Recognition of a charged helical surface on an antitoxin subunit

The site on the toxin-antitoxin system antitoxin subunit of Alkalispirochaeta sphaeroplastigenens posed a problem of mixed chemistry. Its helices present leucines and tyrosines among arginines, lysines and aspartates, so a partner must cover nonpolar surface while accommodating charges of both signs. Here a 67-residue helical minibinder was varied, each time from the best design so far. The structures and binding effects, however plausible, were computed and not measured.

Target sequence: MNATLKATLESALVENDGHSAIIQENRNLLLPLFPLTLDKLENLQKTDMAYVDQLLYRFLKMQDSLGTRLIPGLYSFLEADDNPRPFLDRLRRMEKLGVLTSEEDWQLFRELRNNLAHEYPDSKDQTVENLNQLFQEMPRFLDLYTVLKEQTRARLDQD

Starting binder: SEVDEAFNEIFKLMVKGNLKAYKKAMKIAEKLLEKLEKDGNGSYAEIDKVVTIKLLIKFLKREIKNQ

Co-folded model of the target and the binder:
């Protein structure tokens, strides 16, 4: 494995381990509050709202880091032959190799982010629904990372 | 990259969570969004960043208003 690629993969793992740990901690603290209702959301204590916000920020940052650093880096290692493919085709190949749990799950997480970004400002019912879905799907998101991490670590150990 | 560095800085500032940091993050986010919409490469990763930055701007507006 090329030294620059190895450094990139190791750096991505360090970053995303950090995000994963904070997500897990915040989710555990928030378990009694979910699923939210509109009334609960409007009356959340400031500290609980801060945990919700941090969960979201870490999800967004982790999703970006996986999509721009870890996934492309691992794929580059696996397909050393520089054969260009669309990103979604690369994800499907990684799923078949067992290094990505599901390309469909990846697209679900993108859709969750997109729904939050495209909410109308006065659409609090939509915000509640989207936050509840994000909270529900977060373990699947962390599992996707865990598999990527394990497969990346296995390749790093092989040299 | 310059884009990745600016993107990462927005998150660092949001985690600090004070008004000064939020206002700085907002300026960086608005500038980065303008740059990507004007000069973006259309890649999957940059399209995703644009959506994420729009979401972050929405949150920053809320936090700054609540001061």
């Amino acid at each position: 494995m090329n030294a620059t690629l190895k450094a990139t993969l190791e750096s991505a793992l360090v970053e995303n381990d950090g995000h994963s740990a904070i997500i897990q901690e915040n989710r555990n603290l928030l378990l009694p509050l979910f699923p939210l209702t509109l009334d609960k959301l409007e009356n959340l204590q400031k500290t609980d709202m801060a945990y919700v916000d941090q969960l979201l920020y870490r999800f967004l940052k982790m999703q970006d880091s996986l999509g721009t650093r870890l996934i492309p880096g691992l794929y580059s290692f696996l397909e050393a032959d520089d054969n260009p493919r669309p990103f979604l085709d690369r994800l499907r190949r990684m799923e078949k190799l067992g290094v990505l749990t599901s390309e469909e799950d990846w697209q679900l997480f993108r859709e969750l982010r997109n729904n939050l970004a495209h909410e109308y400002p006065d659409s609090k019912d939509q915000t509640v629904e989207n936050l509840n879905q994000l909270f529900q799907e977060m373990p699947r998101f962390l599992d996707l990372y865990t598999v990527l991490k394990e497969q990346t670590r296995a390749r790093l150990d092989q040299d | 990259s310059e884009v990745d560095e600016a993107f990462n800085e927005i998150f660092k500032l949001m985690v600090k969570g004070n008004l000064k940091a939020y206002k700085k993050a907002m300026k960086i986010a608005e500038k980065l969004l303008e740059k990507l919409e004007k000069d973006g490469n259309g890649s999957y990763a940059e399209i995703d960043k644009v959506v994420t930055i729009k979401l972050l701007i929405k949150f920053l507006k809320r936090e700054i208003k609540n001061q």

1. Phe7Tyr+Ala45Leu+Leu56Met altered a ring lying against target Asp64 and side chains that grazed target Thr68 and Leu60, respectively. Predicted affinity showed a large loss. The binder could no longer be placed reliably, so no contact or single substitution could be blamed.

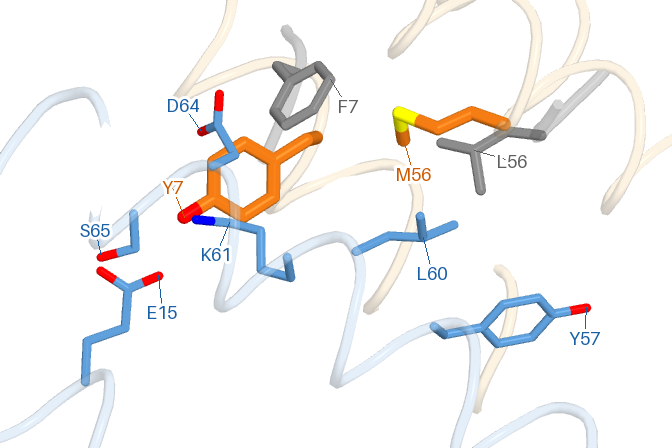
Phe7Tyr and Leu56Met laid onto the earlier pose near target Tyr57, Leu60 and Asp64, with old side chains gray, new ones orange and target residues blue. Each close-up shows one of several predicted models, with close polar atoms joined by dashes; some don't hold up in repeat predictions, and the text doesn't count them.

2. Val51Gly removed a side chain that rested on target Arg113 and Asn114. Computed binding moved sharply downward, and no dependable pose emerged. Lost packing or glycine's poor helix propensity may have been more than the starting interface could absorb.

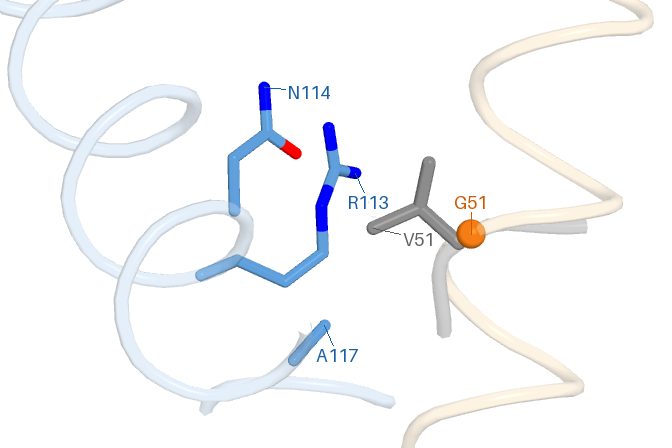
Val51Gly laid onto the earlier pose beside target Arg113, Asn114 and Ala117.

3. Asp4Arg+Val15Asp+Phe59Leu replaced an unpartnered aspartate, a valine brushing target Gln54 and Arg58, and a ring against target Leu56 and Tyr57. In the model, the binder became better at binding, and all three were carried forward. Binder Arg4 paired with target Asp64, while binder Asp15 formed salt bridges to target Arg58 and Lys61 and a hydrogen bond to target Tyr57. Binder Leu59 lay against target Asp53, Leu56 and Tyr57. Charge pairing plausibly outweighed contacts lost elsewhere on the first helix, though no substitution was isolated.

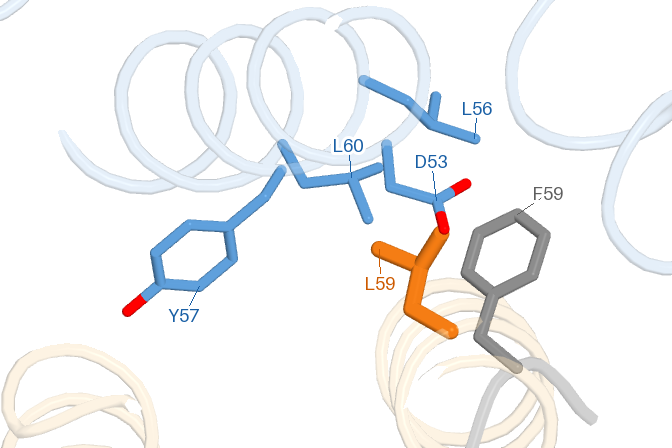
Phe59Leu beside target Asp53, Leu56, Tyr57 and Leu60.

4. Asp48Glu+Lys58Arg+Asn66Tyr changed an aspartate bridging target Arg110 and Arg113, a lysine hydrogen-bonded to the backbone of target Leu116, and an asparagine skimming target Lys46. The variant showed greatly reduced predicted binding. Yet both salt bridges survived, the arginine bonded to more target backbone, and the tyrosine met target Lys46. Binder Leu55 lost target Leu116, but the contacts hardly explained so large a decline.

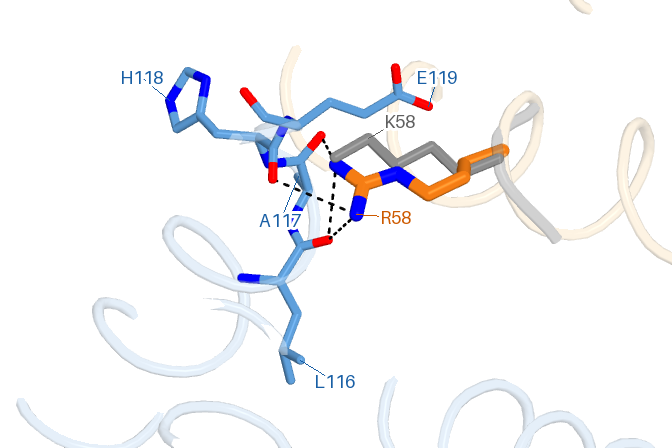
Lys58Arg beside target Leu116, Ala117, His118 and Glu119.

5. Asp15Gln+Leu59Phe+Arg62Met altered the partner of target Arg58 and Lys61, the leucine on target Leu56 and Tyr57, and an arginine paired with target Asp53. The modelled interaction was far weaker than that of the best design so far. No trustworthy pose remained. Since the starting binder had accommodated Phe59, the removal of charges was the likelier cause.

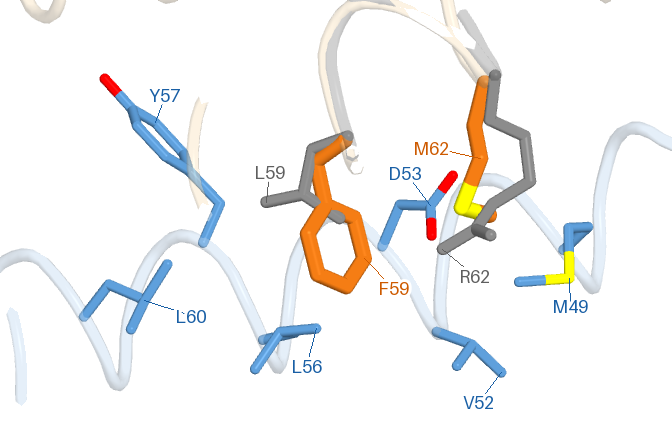
Leu59Phe and Arg62Met laid onto the earlier pose near target Met49, Asp53 and Tyr57.

6. Lys58Phe exchanged the amine bonded to the backbone of target Leu116 for an aromatic ring. The result was a gain in predicted affinity, and the substitution was kept. Binder Phe58 settled against target Tyr120. Burying aromatic surface probably repaid more than a hydrogen bond for which water could compete.

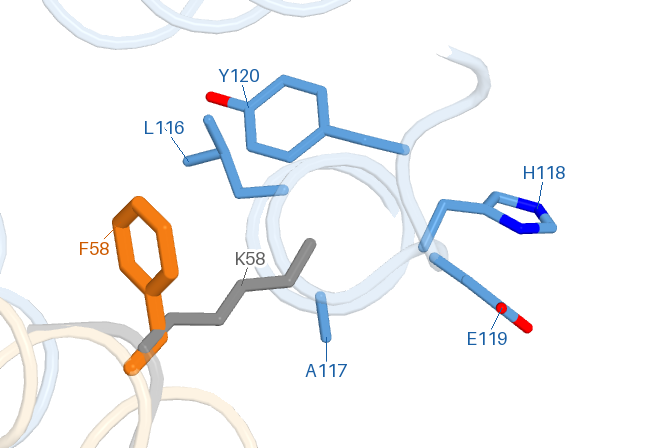
Lys58Phe beside target Leu116, Glu119 and Tyr120.

7. Lys35Asp+Val51Gly reversed a charge outside the interface and removed the valine lying on target Arg113 and Asn114. Computed binding moved in neither direction appreciably, and the pair was not kept. The glycine scarcely reached the target, while binder Lys49 gained a salt bridge to target Asp64. The substitutions adopted since design 2 may have made the valine dispensable.

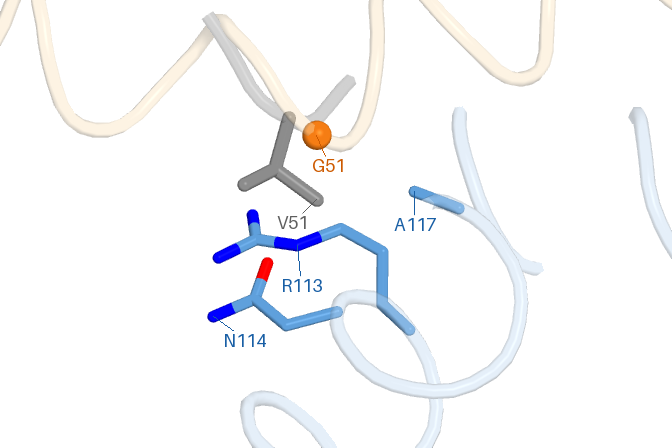
Val51Gly beside target Arg113, Asn114 and Ala117.

8. Ala45Glu+Val51Gly+Leu55Met changed an alanine now without steady contact, the same valine, and a leucine seated among target Leu60, Arg113, Leu116 and Ala117. In the model, the binder appeared about as good as before, and the set was not adopted. Binder Glu45 paired with target Arg90, and the methionine additionally reached target Leu56. Opposing effects may have cancelled.

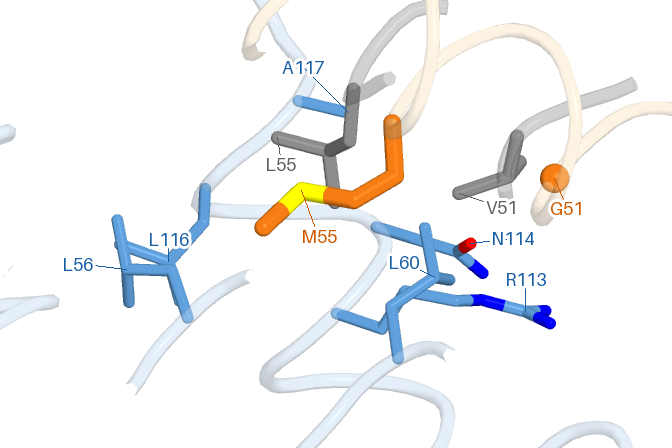
Leu55Met and Val51Gly near target Leu56, Leu60, Arg113 and Leu116.

9. Arg4Ser+Arg62Gln neutralized the arginines paired with target Asp64 and Asp53, respectively. The variant showed reduced predicted binding. The serine found no partner, and the glutamine only brushed target Met49 and Asp53. Binder Lys49 took over the bridge to target Asp64, apparently without making up the deficit, which suggested that at least one arginine mattered.

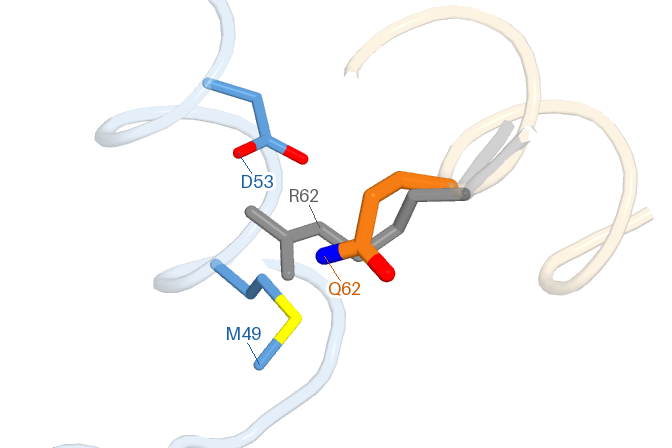
Arg62Gln beside target Met49 and Asp53.

10. Lys20Glu+Ile53Thr+Leu55Met altered two residues lacking steady target contact and the leucine between target Leu60 and Arg113. The computed interaction was much weaker than that of the best design so far. The methionine gained target Leu56 but lost target Arg113. The other two stayed out of contact, so any harm from them was presumably indirect, perhaps through the binder's fold.

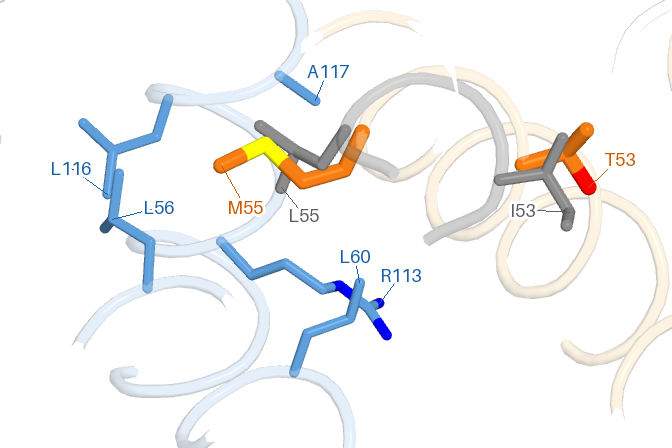
Leu55Met and Ile53Thr with target Leu56, Leu60, Arg113 and Leu116.

11. Leu59Lys+Arg62Lys replaced the leucine against target Asp53, Leu56 and Tyr57 and the arginine against target Met49 and Asp53. Predicted affinity suffered a large loss, and the binding geometry became uncertain. An amine would be costly to bury on a largely nonpolar patch, and lysine might not reproduce arginine's pairing geometry.

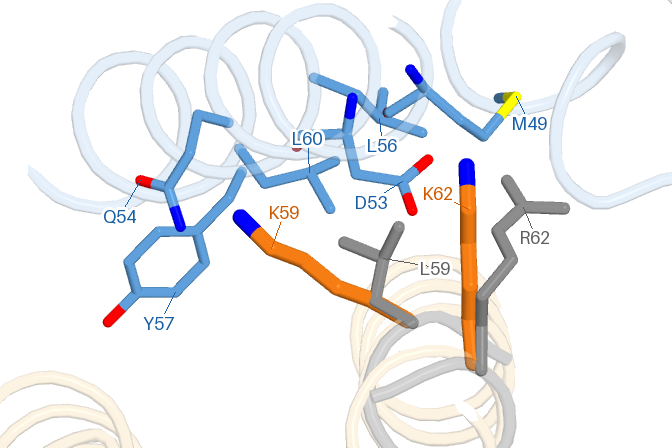
Leu59Lys and Arg62Lys laid onto the earlier pose near target Asp53, Leu56 and Tyr57.

12. Arg4Tyr+Leu55Phe put rings in place of the partner of target Asp64 and the leucine on target Leu60 and Leu116. Modelled binding went steeply downward. The tyrosine made no lasting contact, whereas the phenylalanine kept the leucine's neighbours and added target Leu56. The lost salt bridge, crowding by the larger side chain, or both could have been responsible.

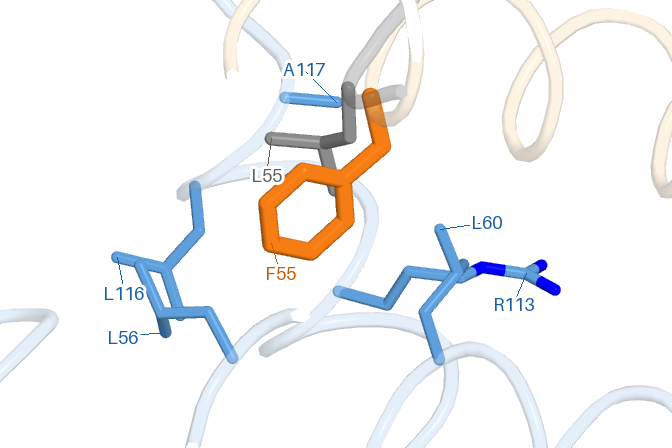
Leu55Phe among target Leu56, Leu60, Arg113, Leu116 and Ala117.

13. Leu55Met alone changed the residue nestled among target Leu60, Arg113, Leu116 and Ala117. In the model, it left the binder worse at binding. The methionine retained all of these except target Arg113. Branched leucine probably fitted better and lost less freedom on burial, a difference that accompanying substitutions may have masked in design 8.

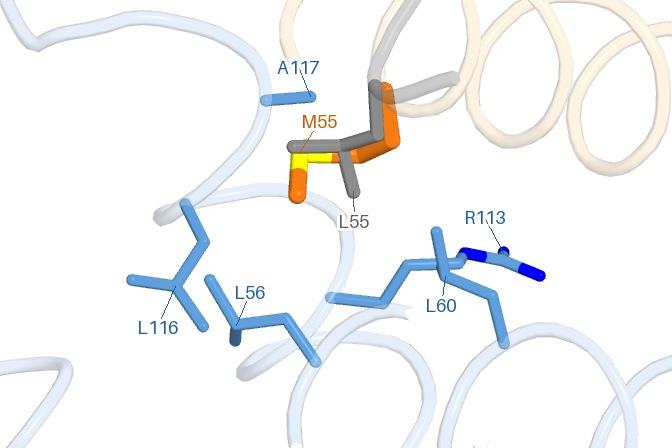
Leu55Met among target Leu60, Arg113, Leu116 and Ala117.

14. Asn8Asp added a charge at a position whose hydrogen bond to target Lys61 had lapsed in design 3. The variant showed essentially unchanged predicted binding and was not retained. The aspartate likewise found no steady partner, which suggested that negative charge was of little use without one.

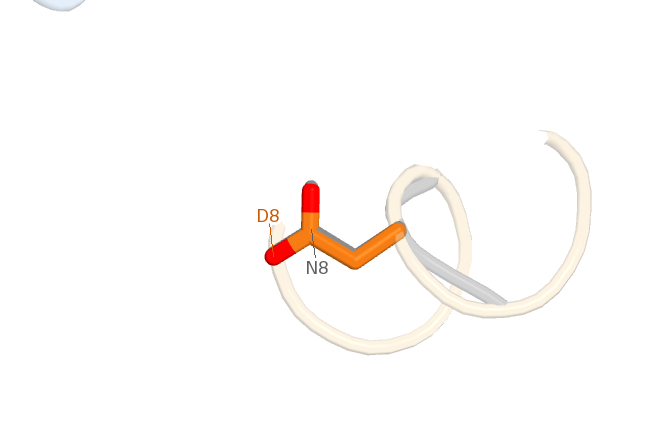
Asn8Asp, with no target residue close enough to be drawn.

15. Ala45Glu+Ile47Glu placed carboxylates at an alanine free of steady contact and an isoleucine grazing target Arg110. The modelled interaction was stronger than that of the best design so far, and both were carried forward. Binder Glu45 paired with target Arg90, and binder Glu47 with target Arg110. A backbone hydrogen bond also appeared between binder Tyr44 and target Arg110. Complementing this basic patch was the likely benefit, although the share of each glutamate was unresolved.

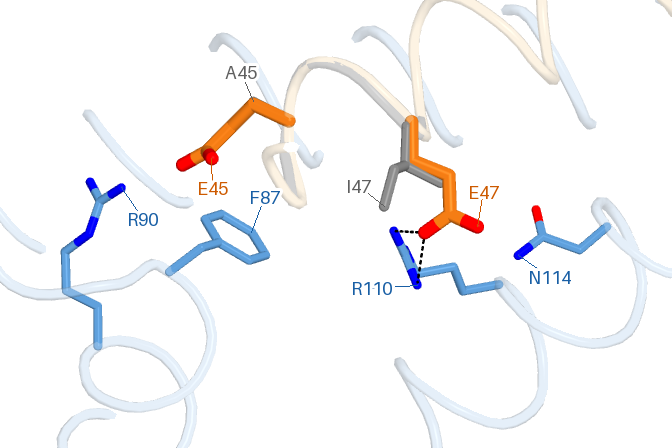
Ile47Glu and Ala45Glu near target Phe87, Arg90 and Arg110.

16. Asp15Asn+Glu45Trp+Glu47His removed the carboxylates engaging target Arg58, Lys61, Arg90 and Arg110. A large loss of predicted affinity followed, with no credible placement of the binder. Giving up salt bridges on both basic patches was a reasonable explanation, though the bulk of tryptophan could also have interfered.

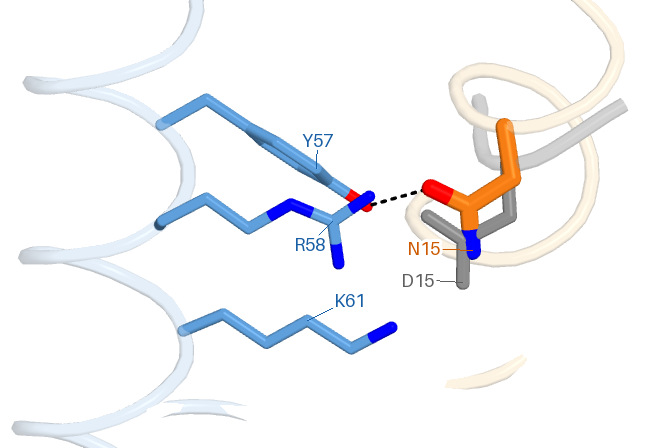
Asp15Asn beside target Tyr57, Arg58 and Lys61.

17. Met26Leu+Val51Gly changed a second-helix residue outside the interface and the valine against target Arg113 and Asn114. Computed binding stayed about level, and neither was kept. The glycine made only glancing contact, and binder Thr52 gained a hydrogen bond to target Arg113. As in design 7, the more developed interface seemed able to spare the valine.

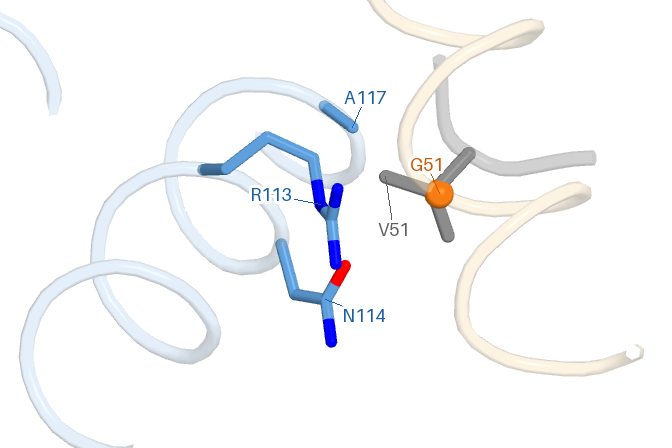
Val51Gly near target Arg113, Asn114 and Ala117.

18. Val3Ala+Leu55Met shortened a valine with no steady partner and replaced the leucine spanning target Leu60 and Arg113. In the model, the binder appeared worse at binding. The methionine again missed target Arg113, and the resemblance to design 13 pointed to this substitution as the probable cause.

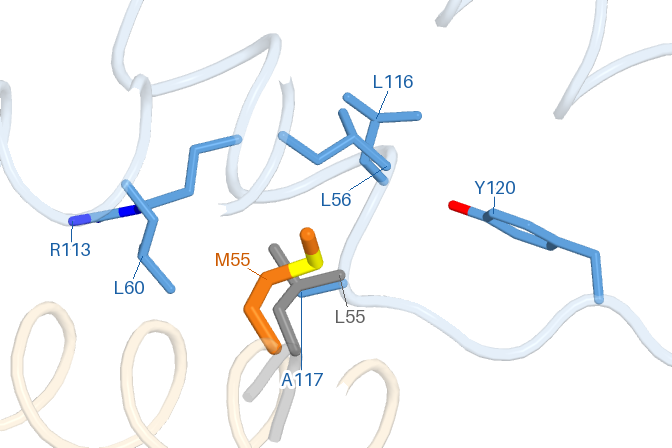
Leu55Met near target Leu60, Arg113, Leu116 and Tyr120.

19. Tyr44Leu+Glu45Lys+Asp48Ser replaced a tyrosine that lay on target Phe87 and Leu88 and hydrogen-bonded to target Gln107 and Arg110, along with carboxylates paired with target Arg90, Arg110 and Arg113. The variant showed much reduced predicted binding. The leucine touched only target Leu88 and Arg110, the lysine went unpartnered, and the serine offered a hydrogen bond to target Arg113. Binder Glu47 also lost its salt bridge, so the decline probably reflected the unravelling of a whole polar network.

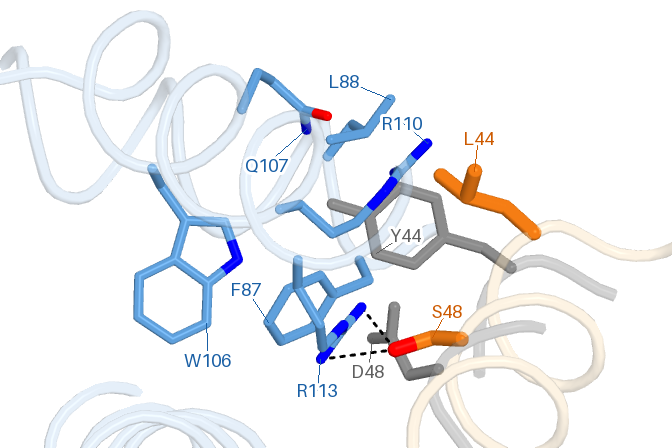
Tyr44Leu and Asp48Ser near target Phe87, Leu88, Gln107, Arg110 and Arg113.

The best design overall was design 15, which carried Asp4Arg+Val15Asp+Ala45Glu+Ile47Glu+Lys58Phe+Phe59Leu. It was predicted to bind far better than the starting binder, with a confidently modelled interface.

Its sequence: SEVREAFNEIFKLMDKGNLKAYKKAMKIAEKLLEKLEKDGNGSYEEEDKVVTIKLLIFLLKREIKNQ

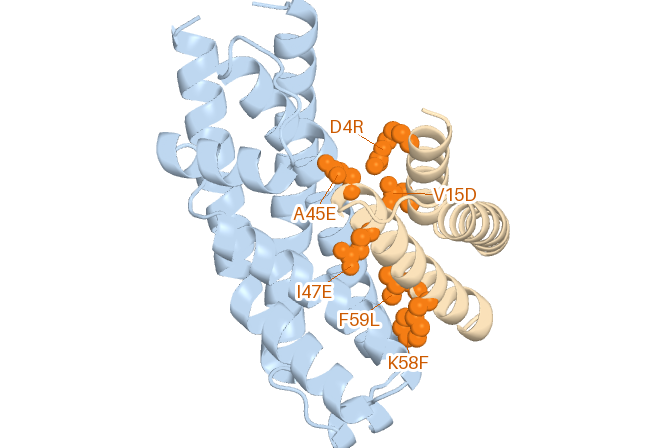
The whole final complex, with the target pale blue, the binder pale orange and side chains that differ from the start as orange spheres.

The predictions favored a nonpolar centre of closely fitted side chains. Binder position 55 preferred leucine against target Leu60, Arg113, Leu116 and Ala117, and binder position 58 preferred phenylalanine to lysine beside target Tyr120 and Pro121. Binder Phe11, Met14, Leu56 and Leu59 gathered around target Tyr57, while binder Tyr44 supplied both a ring and hydrogen bonds near target Phe87 and Arg110.

Around that centre, they favored charges matched to local partners: an acid at binder position 15 for target Arg58 and Lys61, acids at binder positions 45, 47 and 48 for target Arg90, Arg110 and Arg113, and arginines at binder positions 4 and 62 for target Asp64 and Asp53. This evidence came from grouped substitutions, so it supported the pattern more firmly than any single salt bridge.

The predictions disfavored methionine at binder position 55, as well as combinations that stripped away paired charges or introduced binder Phe55 or Lys59. Glycine at binder position 51 was tolerated only in later designs and brought no evident benefit. Additional contacts alone did not assure better predicted binding.